# Reshaping a minibinder against phosphoserine phosphatase

The surface covered by this binder, on phosphoserine phosphatase from Clostridium sp. BL8, comprised two β-strands, the hydrophobic faces of nearby helices and several loops bearing acidic residues. All structures and outcomes described here were computed, and none was measured.

Target sequence: MKCIVITVGPKQVAKVVCDIWGFDDYYGSDYEVVHEEFTGTIVNYIGAEEKIQCLKDYCEKNVINPEECVAVGDGSTDIPMFRYCGKSIAINSSSKVRENAMYAVDTEDLRDILKYIT

Starting binder, 68 residues: PPIRAVVFSFDNFVYRPLPPEIREKLRNIEKSPVSKIEEILKEIRDYIHEKVFGELLKELKGKEDIEV

In silico complex, binder last:
């Protein structure tokens, strides 16, 4: 099964997360970099609508249906993915966010979500 | 249907709780030199690996070695 990471933050951060923890792919906002420093300018932003578009593009490329996907998140920018995927898991989230997910989990050990995936 | 993909939102390690020191490093990561991002994430890796991603990804991906 494929595991991907998506962030509203810098894609440079997402890439390092992917390399360290072994995600299969990553998406993140394009932050401008000059002389190895972030300038504070965001060239291409990944918000709620962009997150779901990244996921749709990944699924199309890999021939994966929405019903075969699980979205895991804790924020309002994750709600479009929660509605798109066949399963969704809100982690340690507000009542507004959790009411938009199929499952809500409050935990310090993310392995608690395995029973909803496997 | 069988699950083929899991997408994780990774916006600021909001999979609580994190010690205040770690949360501050992650909150300020976009103010850090780009060359320091890997060093920062490796510094906190053991705390996050066992509780957030590392063991979870091993189970989802079939227990392959995912450390670099």

The binder's strand, around positions 5 to 9, paired with the target strands containing I4 and V70. Binder helix 3 lay along target V13, V16, I20 and W21, while helix 4 covered target C3, F23 and L114.

## 1. R4I and A5Y

R4I with A5Y was a predicted regression from the starting design. Binder R4 had formed a salt bridge with target E68, and A5 had rested against target I64. The mutant could not be placed reliably, so a lost charge pair and crowding by tyrosine were only possible explanations.

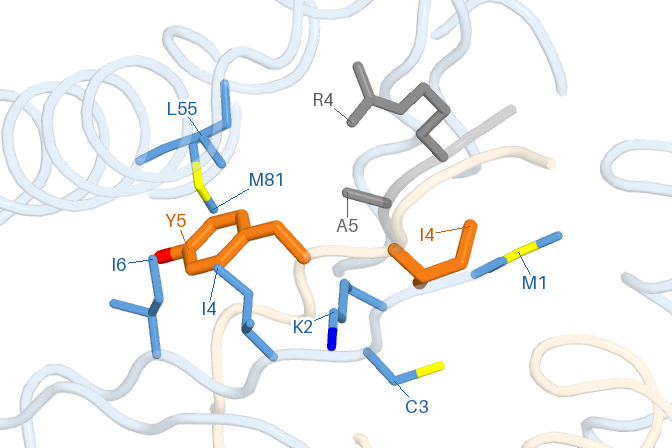
R4I and A5Y overlaid on the earlier pose near target K2, I4 and L55, with old side chains gray, new ones orange and target residues blue. The close-ups each come from a single predicted structure, whose polar contacts are dashed; the text goes by what most predictions agree on, which may be fewer bonds.

## 2. R16Y and E59Q

Swapped into the starting design, R16Y and E59Q left predicted binding about the same and were not kept. Binder position 16 traded a hydrogen bond to the target's N92 backbone for packing against L110, perhaps an even exchange. Binder Q59 met target L114 as glutamate had.

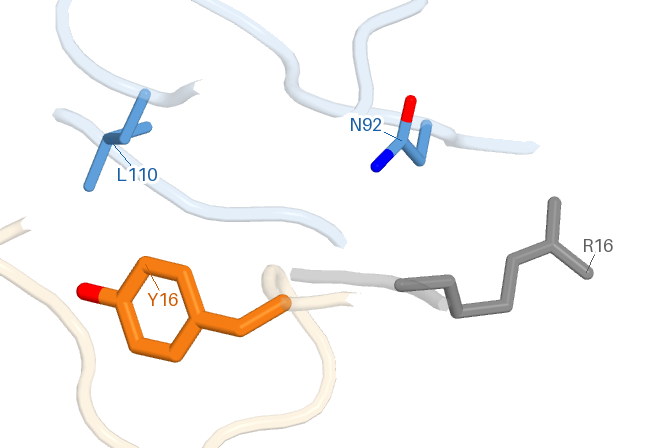
R16Y with target N92 and L110.

## 3. S9W and F10W

After S9W and F10W, the binder was expected to bind much as before. Binder W9 gave up hydrogen bonds to target K51, D78 and V72, but bonded to D74 and reached I91 and L110. Binder W10 left target V5 and I6 for V13 and W21. Added packing may have offset lost strand pairing, and neither mutation was retained.

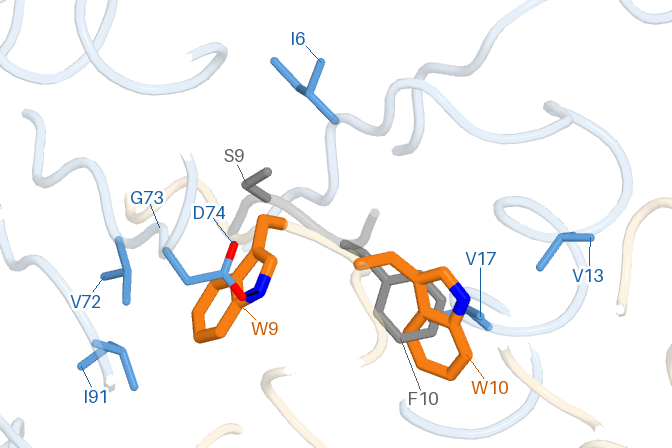
S9W and F10W among target V13, V17, V72, D74 and I91.

## 4. R16Q and E59R

Calculations indicated that R16Q with E59R was roughly neutral toward complex formation, so the starting design stayed. Binder Q16 lay against target E108 instead of bonding to N92. Position 59 still touched target L114 despite its reversed charge, suggesting that this contact relied on the side chain's carbon stem.

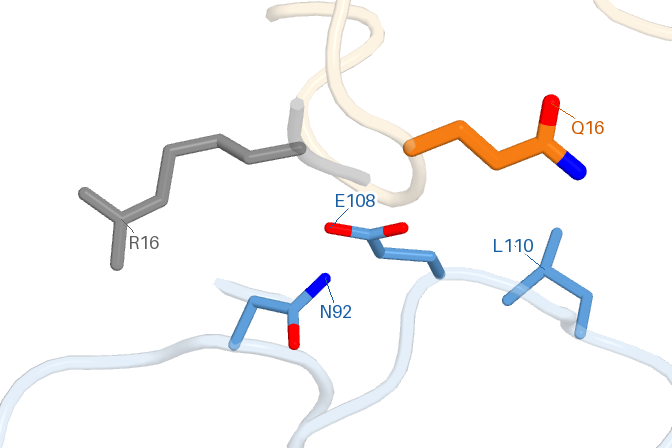
R16Q with target N92, E108 and L110.

## 5. F10I and I48L

F10I with I48L was predicted to favor complex formation, giving a new best design so far. Binder I10 kept phenylalanine's backbone bonds and its packing against target V5 and V17, while L48 still met target W21. Elsewhere, binder F53 gained target V17. The unchanged partners at the mutated sites left the improvement without a clear explanation.

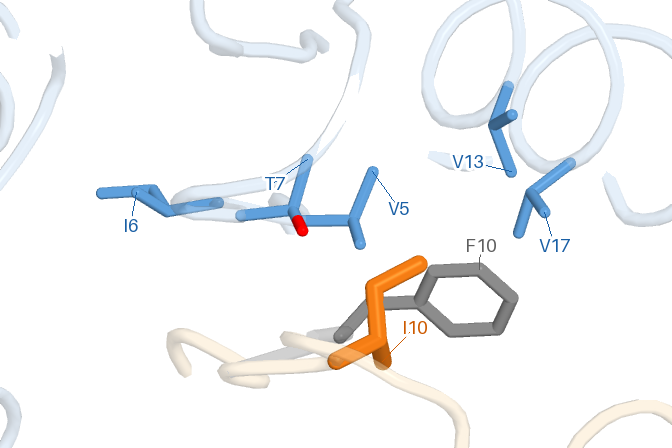
F10I among target V5, I6, T7 and V17.

## 6. Y15W and F53K

After Y15W and F53K, the binder showed a loss in predicted affinity relative to the best design so far. Binder F53 had nestled among target V17, W21 and F23, whereas lysine only grazed E108. Position 15 moved from target I91 and L110 to P10. A charge probably suited the hydrophobic patch poorly, although either mutation could have contributed.

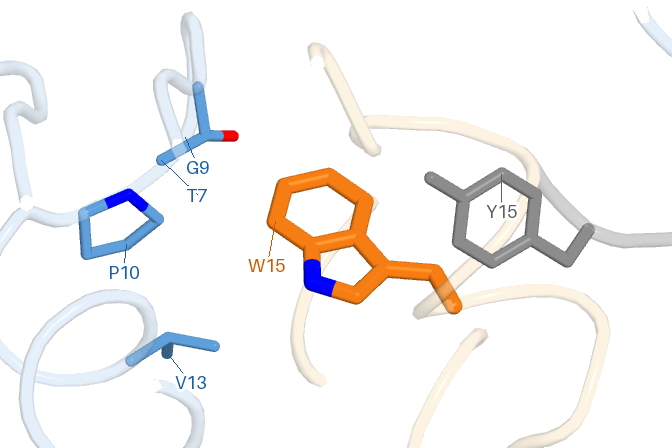
Y15W near target T7, P10 and V13, with the old binder overlaid on the new pose.

## 7. Y15E and R45A

Y15E with R45A marked a computed step back from the best design so far. Binder E15 lost tyrosine's packing against target I91 and L110, plausibly because a carboxylate is costly to bury beside hydrocarbon. Binder R45 had made only marginal contact, so there was less to lose there.

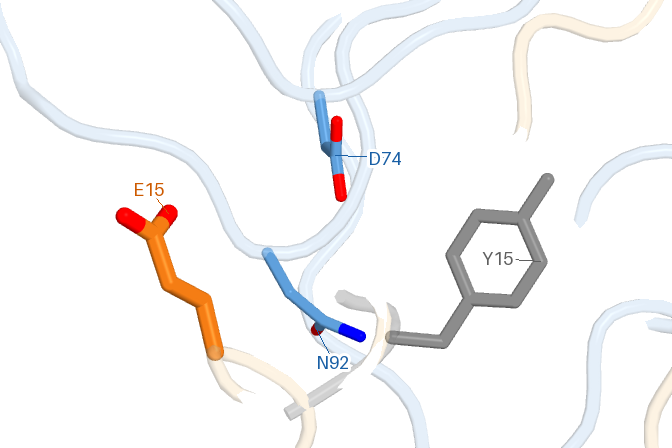
Y15E near target D74 and N92, with the old binder overlaid on the new pose.

## 8. F8L, N12K, R45K and I66V

Introduced together, F8L, N12K, R45K and I66V boosted predicted binding, and all were carried forward. Binder L8 preserved strand pairing and contact with target F23 and V72, though it lost C3 and L110. Binder K45 settled against target I20, and binder H49 gained a hydrogen bond to target W21. The new K12 and V66 only brushed the target. Better seating of helix 3 may have helped, but no mutation was isolated.

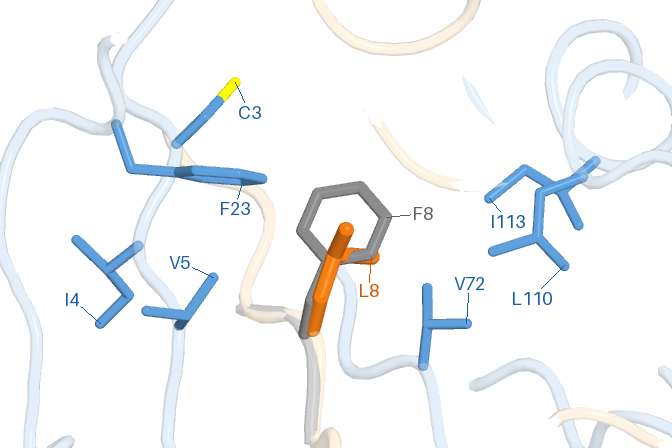
F8L among target C3, F23, V72 and L110.

## 9. F13Y, E38D and E50P

After F13Y, E38D and E50P, the binder was expected to bind far more loosely. Binder Y13 lost contact with target V17, D38 kept target V16, and the bond from binder H49 to target W21 disappeared. Proline restricts the backbone and may have distorted the loop beside H49, while tyrosine's hydroxyl may have fitted poorly among valines.

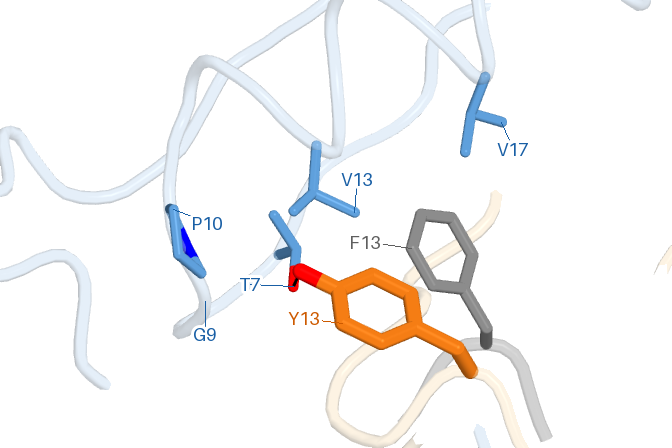
F13Y with target T7, P10, V13 and V17.

## 10. D11P, L41F and I44A

Calculations indicated that D11P, L41F and I44A together favored complex formation, and this mutant became the best design so far. Binder D11 had formed a salt bridge with target K51 but sat near the acidic D74 and D78. Proline removed that charge and rested on target D74. Binder F41 spread from target V16 to V13, V17 and W21, while A44 made no lasting contact. Reduced repulsion and broader packing were both plausible causes.

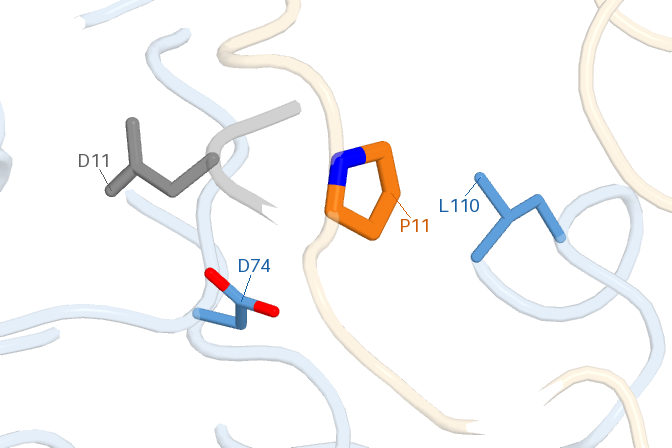
D11P near target D74 and L110, with the old binder overlaid on the new pose.

## 11. R4E, A5L, V34L and E50D

R4E, A5L, V34L and E50D were predicted to disfavor complex formation strongly. Binder E4 replaced the salt bridge to target E68 with a like-charge encounter. Binder L5 touched more of the target, yet L8 lost target F23 and V72, suggesting a displaced strand. Binder positions 34 and 50 kept their partners.

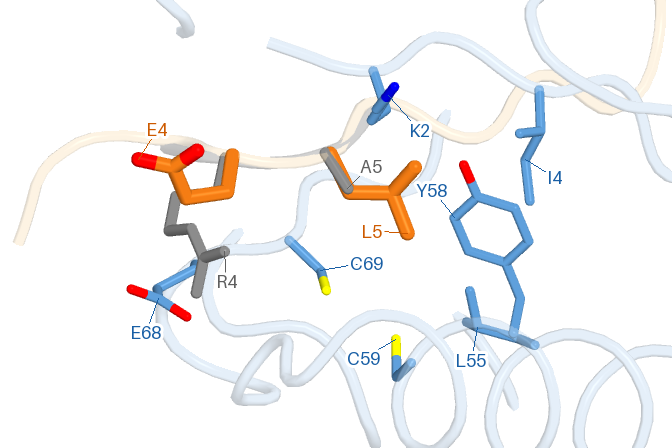
A5L and R4E among target K2, I4, Y58, E68 and C69.

## 12. E50L and E55R

After E50L and E55R, the binder showed a large loss in modelled affinity. Binder position 50 switched its backbone hydrogen bond from target R111 to W21, and binder R55 brought a positive charge near target R111. Binder K51 also lost its hold on target D109 and L110. Repulsion and a rearranged loop may both have been responsible.

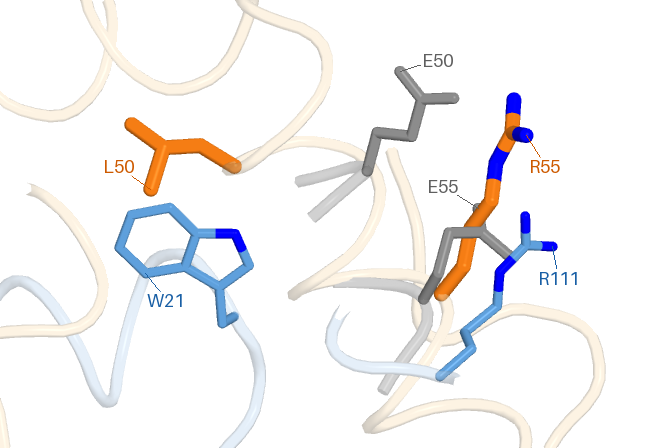
E50L and E55R near target W21 and R111, with the old binder overlaid on the new pose.

## 13. E38Y, F53M, L57I and L60R

E38Y, F53M, L57I and L60R amounted to a steep predicted regression from the best design so far. Binder positions 53, 57 and 60 lost all stable contact with a surface that included target C3, W21, F23 and L114. Binder Y38 gained target I20, apparently too little to make up for that much of helix 4 letting go.

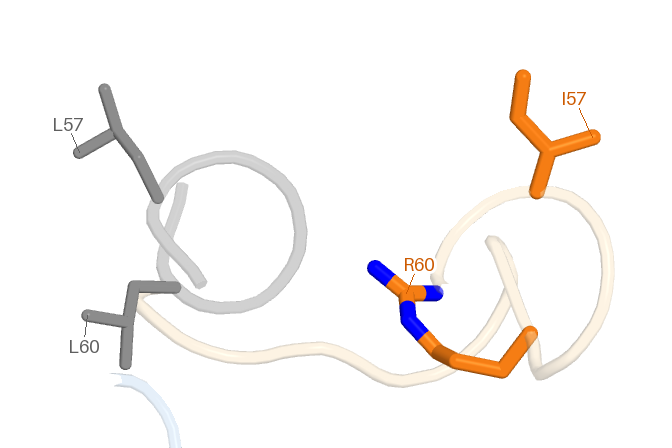
L60R and L57I, with the old binder overlaid on the new pose and no target residue near enough to draw.

## 14. I37V and D65N

Swapped into the best design so far, I37V and D65N strengthened predicted binding and were kept. Binder V37 retained target V13, V16 and F38 and added Q12, while N65 made no persistent contact. Binder E30 and S32 gained backbone hydrogen bonds to target G40 and F38, respectively. The smaller valine may have let these loops approach each other.

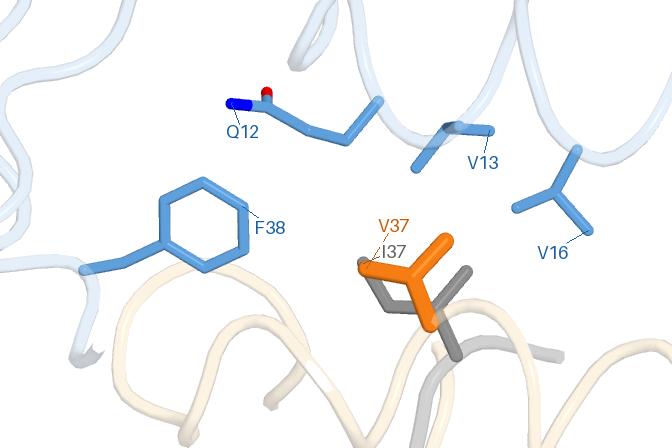
I37V among target Q12, V13, V16 and F38.

## 15. F13Y, H49V and K61Y

After F13Y, H49V and K61Y, the binder was expected to bind much more weakly. Binder position 13, by then resting on target E108 and L110, lost both. Binder V49 could not supply histidine's hydrogen bond to target W21. Binder Y61 made broader contact but exchanged the salt bridge to target D24 for a hydrogen bond. Any of these changes could have mattered.

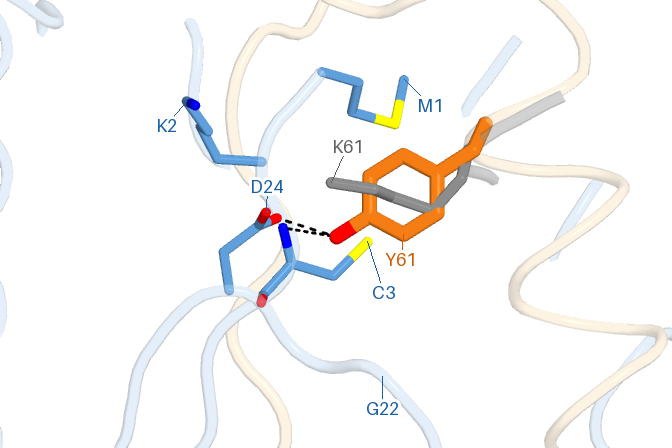
K61Y with target M1, K2, C3 and D24.

## 16. V6I, L48M and K51F

Calculations indicated that V6I, L48M and K51F together greatly disfavored complex formation. Binder I6 and M48 kept their partners, but binder F51 lost the backbone bond to target L110 and only skimmed the acidic loop beside it. Binder I10 also lost its pairing with target I6. These broken backbone bonds offered the likeliest explanation.

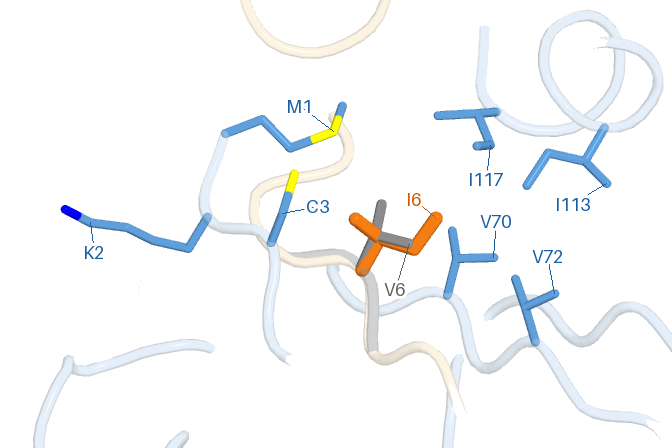
V6I among target M1, K2, V70 and I117.

## The final design and what the target wants

Mutant 14 was the best overall, with a confidently modelled interface and far better predicted binding than the start. It carried F8L, F10I, D11P, N12K, I37V, L41F, I44A, R45K, I48L, D65N and I66V.

Final sequence: PPIRAVVLSIPKFVYRPLPPEIREKLRNIEKSPVSKVEEIFKEAKDYLHEKVFGELLKELKGKENVEV

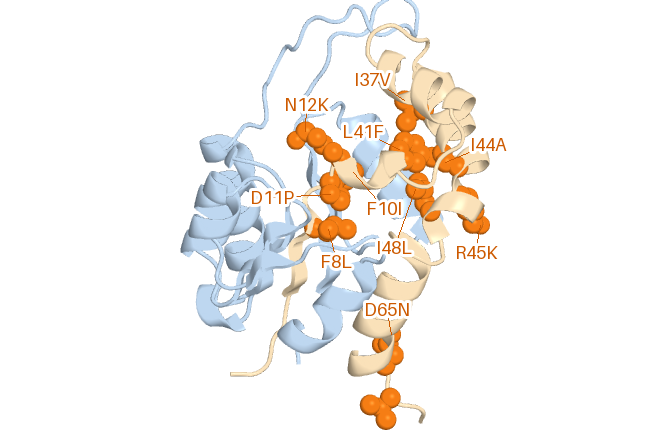
The final complex, with the target pale blue, the binder pale orange and side chains differing from the start as orange spheres.

Because mutations always came in groups, preferences at single positions remained inferences. The predictions favored a binder paired with the target's strands through positions 4 to 10, with arginine at 4 facing target E68, a small residue at 5 and aliphatic side chains at 8 and 10. Beside target D74, they favored an uncharged proline at binder position 11.

Against the target helix spanning V13 to W21, the preferred binder offered a compact V37, an aromatic F41, K45, L48 and a hydrogen-bonding H49. Hydrophobic F53, L56, L57 and L60 anchored binder helix 4. Around these, binder E50 and E55 faced target R111, binder K51 lay against target D109, and binder K61 paired with target D24. Binder positions 16 and 59 tolerated varied side chains.

The predictions argued against designs with like charges beside target E68 or R111, charged residues at binder positions 15, 53 or 60, tyrosine at 13, or proline or large hydrophobic residues in the loop at 50 and 51.